Editing a nanobody against RecX

The target is the regulatory protein RecX from Flavobacteriales.

Target sequence: MKNENFTINEIEQKLKRYCSYQDRCHNEVEKKLKEFDLIEEAKNKILFNLINENYLNESRFSENFVRGKFKIKNWGKIKIVQELKSRNISDINIKRGLMEIDEVEYKNKLENIFIKKLSSLENQSVINKKKKIFSYLSYRGWETNLIYEKINKIQ

Starting nanobody, numbered sequentially along the chain: QVQLVESGGGLVQPGGSLRLSCAASGFSVSDYWMYWVRQAPGKGPEWLSHMSPGSGDTKYTDSVKGRFTISRDNAKNTLYLQMNSLKPDDTAVYYCVALDTSYHPGTYWGQGTQVTVSS

Here is the predicted structure of the unmutated complex.
């Protein structure tokens, strides 16, 4: 349980640190503020201060989210967009985040993931290879037409 | 540019109703976190309600929950606050606030509309 003897200023400093460790979205900050027993006026005052002091920035969150999920988790655009929408990120900021993905890099990453996954399925039938690769890439949010282009080359 | 113009305030008797409007220009109300805030004379601002972008999820402060309803009309690009069961304590200047986190960090405020609840 959280200690309820923190002052409003102490809680705001905690939120500033929370946002400094990693870019956050509005929903994450609201959820973090629920850990404290604050009236809504205090929560919204802290939230407005975070925005006005640029600790909370939706465009920056989206750009870092897209970059991180693409580079580290190997997510395709479909999964990235779904996850941003679930966080109430605006369509404008989703578009800006997606600009962090170079199209040549996108296709190269898919090829590399495909080759690596295919090599792990040695000794399986062609049908099973196609099924497993399709499920693997589709779950990670790669576009169906791009997946189809890759798996159709499996003999 | 971003502009917010509140309207619909006025004098109303206790128990009465008013609907406030906030006409927005320079952006779509569905793209921003939109807030209603009021300020009574000699007091600090009090956050009343907000609506999320896209899905339009709403939240209310306890003092207005059940009496006030936030809504928006995307075709008119307008945010509303329906205020029912008004009390003298609701007397304040009411502001519409947009949180512009897409292009400029910061908060954007209208000029406000006066609501007076008195016999």
């Amino acid at each position: 349980m959280k200690n309820e003897n923190f002052t409003i200023n102490e809680i705001e400093q905690k939120l500033k640190r929370y946002c400094s460790y990693q870019d956050r979205c509005h929903n994450e900050v609201e959820k973090k503020l629920k850990e404290f027993d604050l009236i809504e006026e205090a929560k919204n005052k802290i939230l407005f201060n975070l925005i006005n002091e640029n600790y909370l920035n939706e465009s920056r969150f989206s750009e870092n989210f897209v970059r991180g999920k693409f580079k580290i988790k190997n997510w395709g655009k479909i999964k990235i967009v779904q996850e941003l929408k679930s966080r109430n990120i605006s369509d404008i900021n989703i578009k800006r985040g997606l600009m962090e993905i170079d199209e040549v890099e996108y296709k190269n990453k898919l090829e590399n993931i495909f080759i690596k996954k295919l090599s792990s399925l040695e000794n399986q039938s062609v049908i099973n290879k196609k099924k497993k690769i399709f499920s693997y890439l589709s779950y990670r949010g790669w576009e169906t037409n791009l997946i189809y282009e890759k798996i159709n080359k499996i003999q | 540019q971003v502009q917010l113009v509140e309207s619909g305030g006025g004098l109303v008797q206790p128990g009465g109703s008013l609907r406030l409007s906030c006409a927005a220009s320079g952006f779509s109300v569905s793209d921003y976190w939109m807030y209603w805030v009021r300020q009574a004379p000699g007091k600090g601002p009090e956050w009343l309600s907000h609506m999320s972008p896209g899905s339009g999820d709403t939240k209310y402060t306890d003092s207005v929950k059940g009496r006030f309803t936030i809504s928006r009309d995307n075709a008119k690009n307008t945010l509303y606050l329906q205020m029912n069961s008004l009390k003298p304590d609701d007397t304040a200047v009411y502001y519409c606030v947009a949180l512009d986190t897409s292009y400029h960090p910061g908060t954007y405020w209208g000029q406000g509309t006066q609501v007076t609840v008195s016999s």

Every structure and outcome here is a computed prediction, not a measurement.

Is binding impaired by W33T? Prediction: Yes, severely. In the starting binder, W33 of CDR1 rests against target H26, and with threonine the candidate cannot be placed reliably on RecX. A small side chain probably cannot cover the surface that the broad tryptophan ring does. The starting design remains the incumbent, the best design so far, on which each candidate is built and against which it is judged.

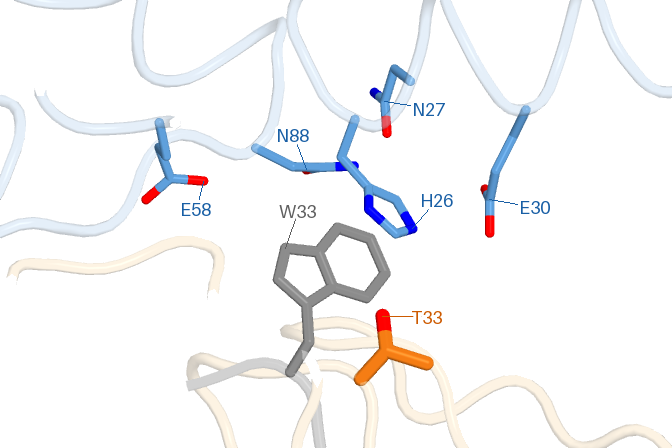
W33T beside target H26, E58 and N88, with the old side chain in gray, the new one in orange and target residues in blue. The close-ups each come from a single predicted structure, whose polar contacts are dashed; some don't hold up in repeat predictions, and the text doesn't count them.

How does binding shift, if at all, with T107D? Prediction: It shifts sharply downward. Binder T107, in CDR3, touches target F48 and makes a backbone hydrogen bond to target N52. The aspartate candidate has no dependable pose, perhaps because a charge is costly to bury beside a phenylalanine ring.

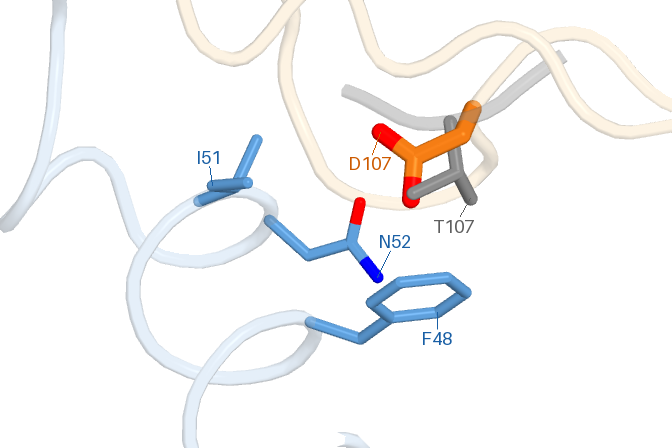
T107D laid onto the incumbent's pose, near target F48, I51 and N52.

Is W33Q a neutral edit as far as binding goes? Prediction: No, it is highly detrimental. The CDR1 ring that lies against target H26 is removed again, and again no convincing complex emerges. Glutamine reaches farther than threonine, which suggests that length cannot substitute for a flat aromatic face.

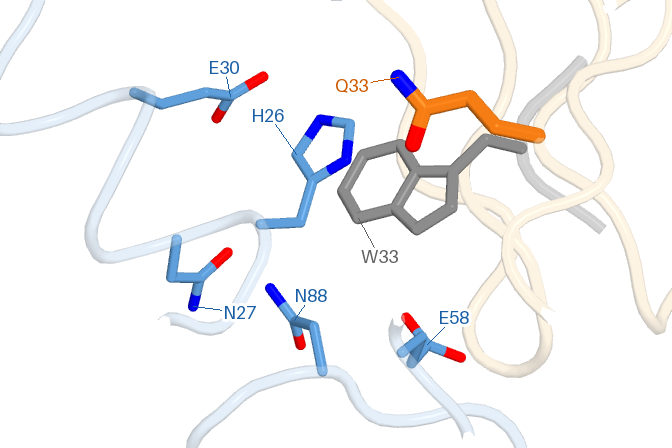
W33Q with target H26, N27, E30, E58 and N88.

Is this binder improved by Y103E together with G106D? Prediction: It appears not; binding worsens. In CDR3, Y103 leans on target R96 and hydrogen bonds to it, while G106 grazes target I51 and N52. Glutamate could in principle pair with arginine, but the candidate's placement is too uncertain to show this. Either the lost ring or the added charges could be responsible.

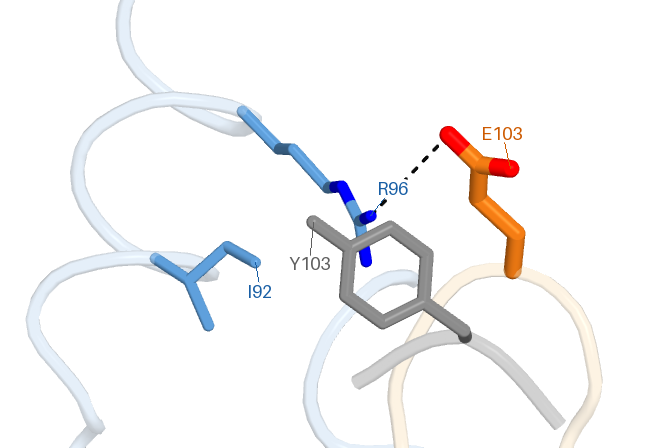
Y103E beside target I92 and R96.

Would P53M with P105Y be considered affinity-maturing? Prediction: No, the pair greatly erodes modelled affinity. Binder P53, in CDR2, only brushes target N88, whereas P105, in CDR3, sits against target N54. No trustworthy pose remains after the edits. Replacing prolines with larger residues may disturb the shape of either loop, but the two effects cannot be separated.

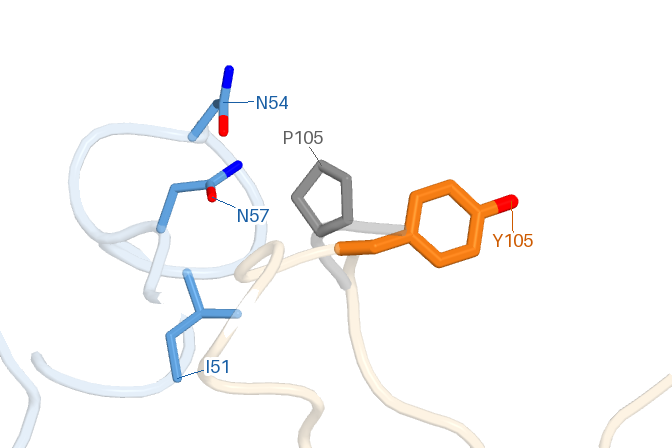
P105Y laid onto the incumbent's pose, near target I51, N54 and N57.

Is binding impaired by S102G? Prediction: Not at all; it is enhanced. Binder S102, in CDR3, makes only glancing contact with target S59, N93 and R96, while glycine forms a backbone hydrogen bond to target N57. Binder T101 also gains a backbone-to-backbone hydrogen bond with target E58, binder Y103 hydrogen bonds to target E63, and binder S52 settles against target N88. Glycine allows backbone angles that serine disfavors, which may let the loop lie closer to RecX. This candidate becomes the incumbent.

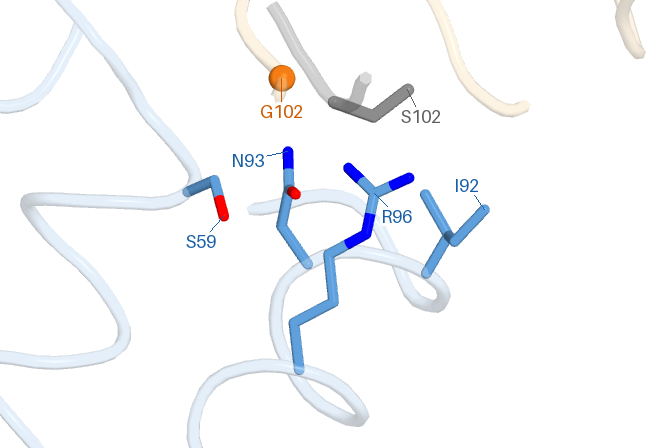
S102G among target S59, I92, N93 and R96.

Which way, if any, does L99M shift binding? Prediction: It shifts far downward. Binder L99, in CDR3, nestles against the hydrophobic target residues F48 and I51. Methionine is also hydrophobic, yet leaves the binding mode unresolved. The patch may need the compact, branched shape of leucine.

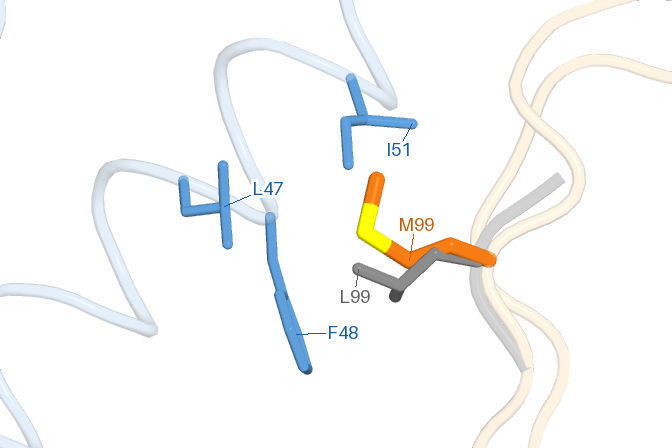
L99M laid onto the incumbent's pose, near target L47, F48 and I51.

Is the combination of D57T and T107F neutral for binding? Prediction: No, it is strongly detrimental. Binder D57, in CDR2, scarcely reaches target N88. In the incumbent, T107 fits against target F48 and N52, hydrogen bonding to the latter through both backbone and side chain. The candidate yields no reliable complex. Phenylalanine lacks the hydroxyl and may crowd this spot, although D57T could share the blame.

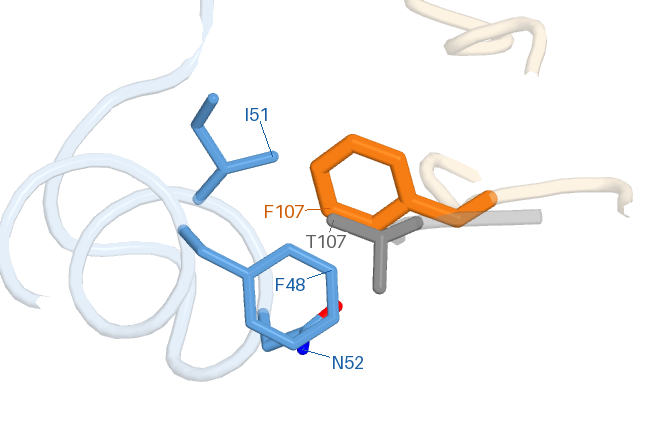
T107F beside target F48, I51 and N52.

Is this binder improved by P105I? Prediction: It appears not; binding becomes much worse. Proline rests on target N54, and with isoleucine the binder finds no well-defined position. Both side chains are nonpolar, so the loss may come from releasing proline's constraint on the CDR3 backbone.

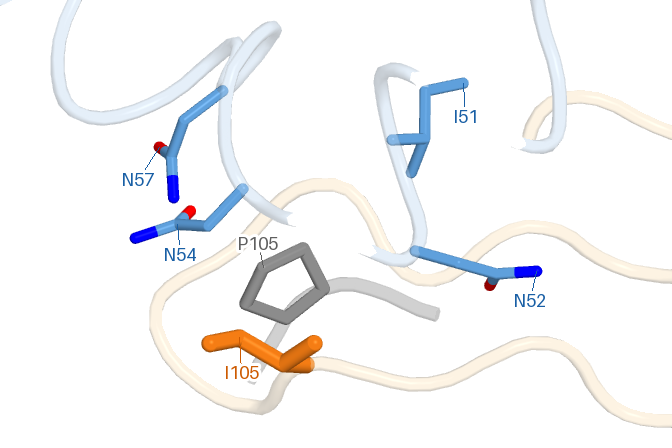
P105I with target I51, N52, N54 and N57.

Would Y32F with S55I count as affinity-maturing? Prediction: Yes, the pair raises modelled affinity. Binder position 32, in CDR1, has no lasting contact with RecX before or after. In CDR2, S55 hydrogen bonds to target N88, which isoleucine merely skims. Elsewhere, binder T101 gains a hydrogen bond to target E58 and binder P105 meets target I51, while binder Y103 loses its hydrogen bond to target E63. These contacts do not clearly explain the gain, and neither edit can be credited alone. Both join S102G in the incumbent.

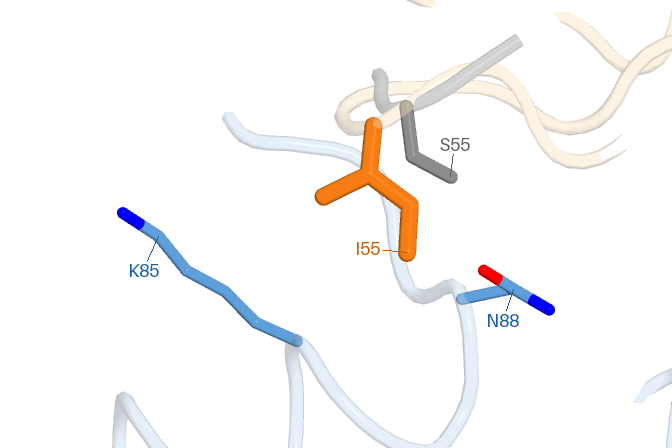
S55I beside target K85 and N88.

Is binding impaired by S52N? Prediction: Yes, badly. Binder S52, in CDR2, tucks against target N88 and hydrogen bonds to it, whereas asparagine holds no steady contact. Binder W33 also loses its hydrogen bond to target E58 and its packing with target N88, and binder Y35 loses its hydrogen bond to target H26. The larger amide may not fit where the hydroxyl does, unsettling its neighbors.

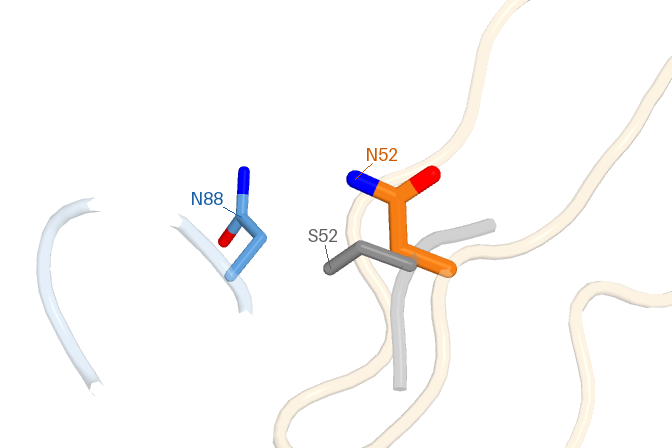
S52N beside target N88.

How does binding shift, if at all, with P105A? Prediction: It shifts downward. Proline presses against target I51 and N54, while alanine only grazes those residues and target L56 and N57. Binder Y103 recovers its hydrogen bond to target E63, but that does not compensate. Since smaller and larger replacements both fare worse, proline's particular shape and rigidity probably matter.

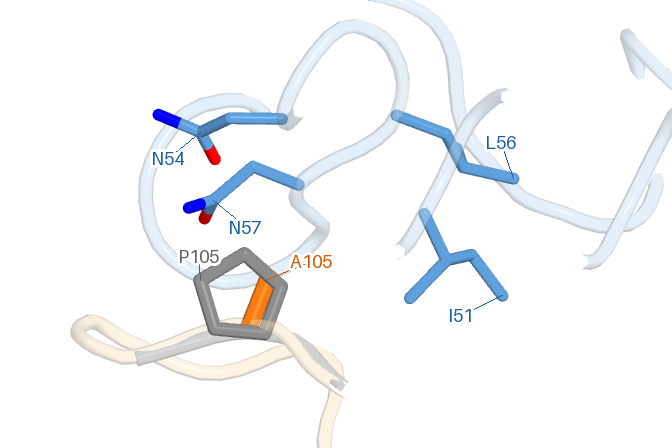
P105A with target I51, N54, L56 and N57.

Is Y35W a neutral edit as far as binding goes? Prediction: No, it is highly beneficial. Binder Y35, in CDR1, hydrogen bonds to target H26 and touches target F48. Tryptophan gives up that bond but spreads across target N44, L47 and F48. Binder W33 now reaches target L47 and I51, and binder H50 also meets target L47. In exchange, binder W33 loses its hydrogen bond to target E58, and both it and binder S52 stop packing against target N88. Fuller burial of the hydrophobic face of this target helix probably outweighs the lost polar contacts. Y35W is carried into the incumbent.

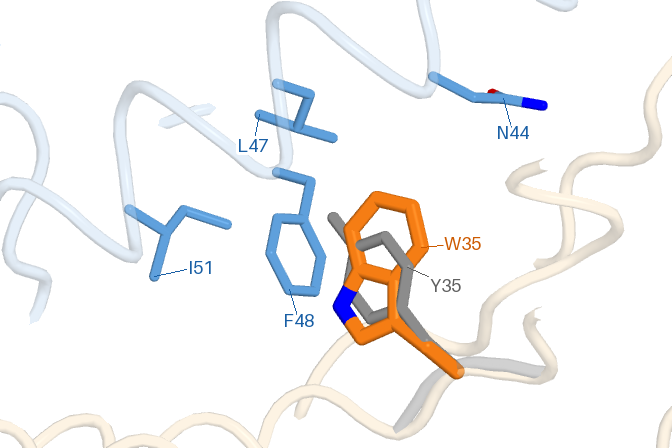
Y35W near target N44, L47, F48 and I51, with the earlier binder laid onto the new pose.

Is this binder improved by T101R? Prediction: It appears not; binding worsens greatly. Binder T101, in CDR3, pairs backbone to backbone with target S59 and hydrogen bonds to target N93. Arginine trades these for a salt bridge with target E58, while binder D31, I55 and D62 lose their packing with target I92, N88 and E40, respectively. The charge pair seems too little to repay the disturbance across the interface.

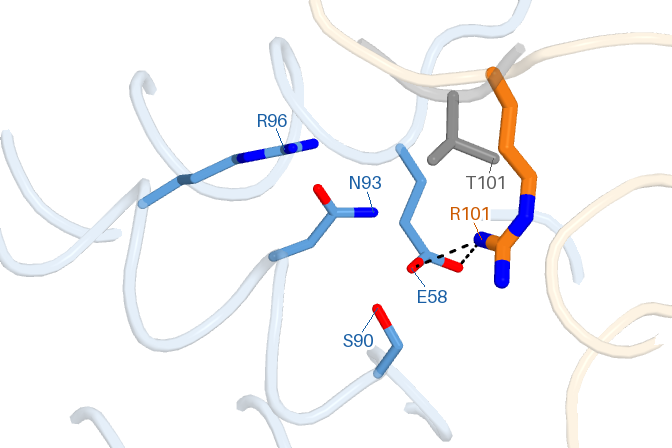
T101R among target E58, S90, N93 and R96.

Would W35H be considered an affinity-maturing edit? Prediction: No, it steeply erodes computed affinity. Where tryptophan spans target N44, L47 and F48, histidine retains only F48, and the pose shifts. Binder W33 leaves target L47 and I51 for target E58 and N88, binder S52 hydrogen bonds to target N88, and binder W47 comes away from target K45. The smaller, more polar ring probably covers too little of the helix to hold the binder in place. The incumbent keeps W35.

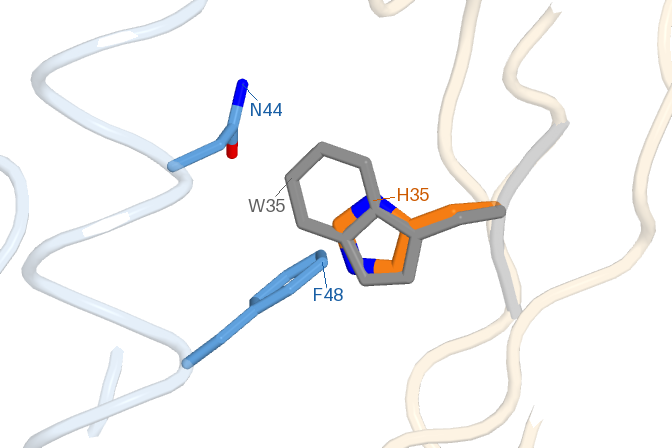
W35H near target N44 and F48, with the earlier binder laid onto the new pose.

The best design overall carries Y32F, Y35W, S55I and S102G. It is predicted to bind far better than the starting nanobody, and its interface is modelled with confidence.

Its sequence: QVQLVESGGGLVQPGGSLRLSCAASGFSVSDFWMWWVRQAPGKGPEWLSHMSPGIGDTKYTDSVKGRFTISRDNAKNTLYLQMNSLKPDDTAVYYCVALDTGYHPGTYWGQGTQVTVSS

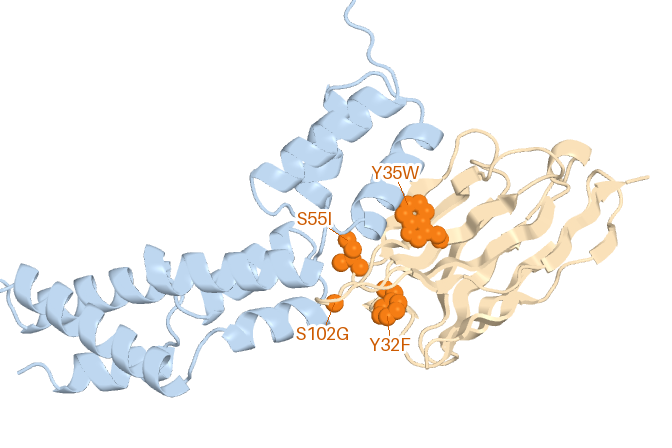
The whole complex, with RecX in pale blue, the binder in pale orange and the side chains that differ from the start as orange spheres.

The predictions favor a binder that covers the RecX helix bearing N44, L47, F48 and I51 with aromatic and aliphatic side chains. Tryptophan is the best residue tried at binder positions 33 and 35, and leucine beats methionine at 99. Binder W47, H50 and V97 complete this cover, though no candidate tests them.

Beside that patch, the predictions favor a CDR3 that fits closely and forms hydrogen bonds. Binder T101 pairs with the backbone of target S59, flexible G102 reaches target N57, rigid P105 rests on target N54, and small, polar T107 bonds to target N52. Binder Y103 lies against target R60 and E63, although its contribution is never isolated. In CDR2, serine is preferred to asparagine at position 52, at least before Y35W is added.

The edits to avoid, by these predictions, are shrinking the tryptophans at binder positions 33 and 35, replacing P105, and putting aspartate, or possibly a bulky ring, at 107. A new salt bridge or hydrogen bond is no reason by itself to keep an edit, especially when it costs packing or backbone pairing with RecX.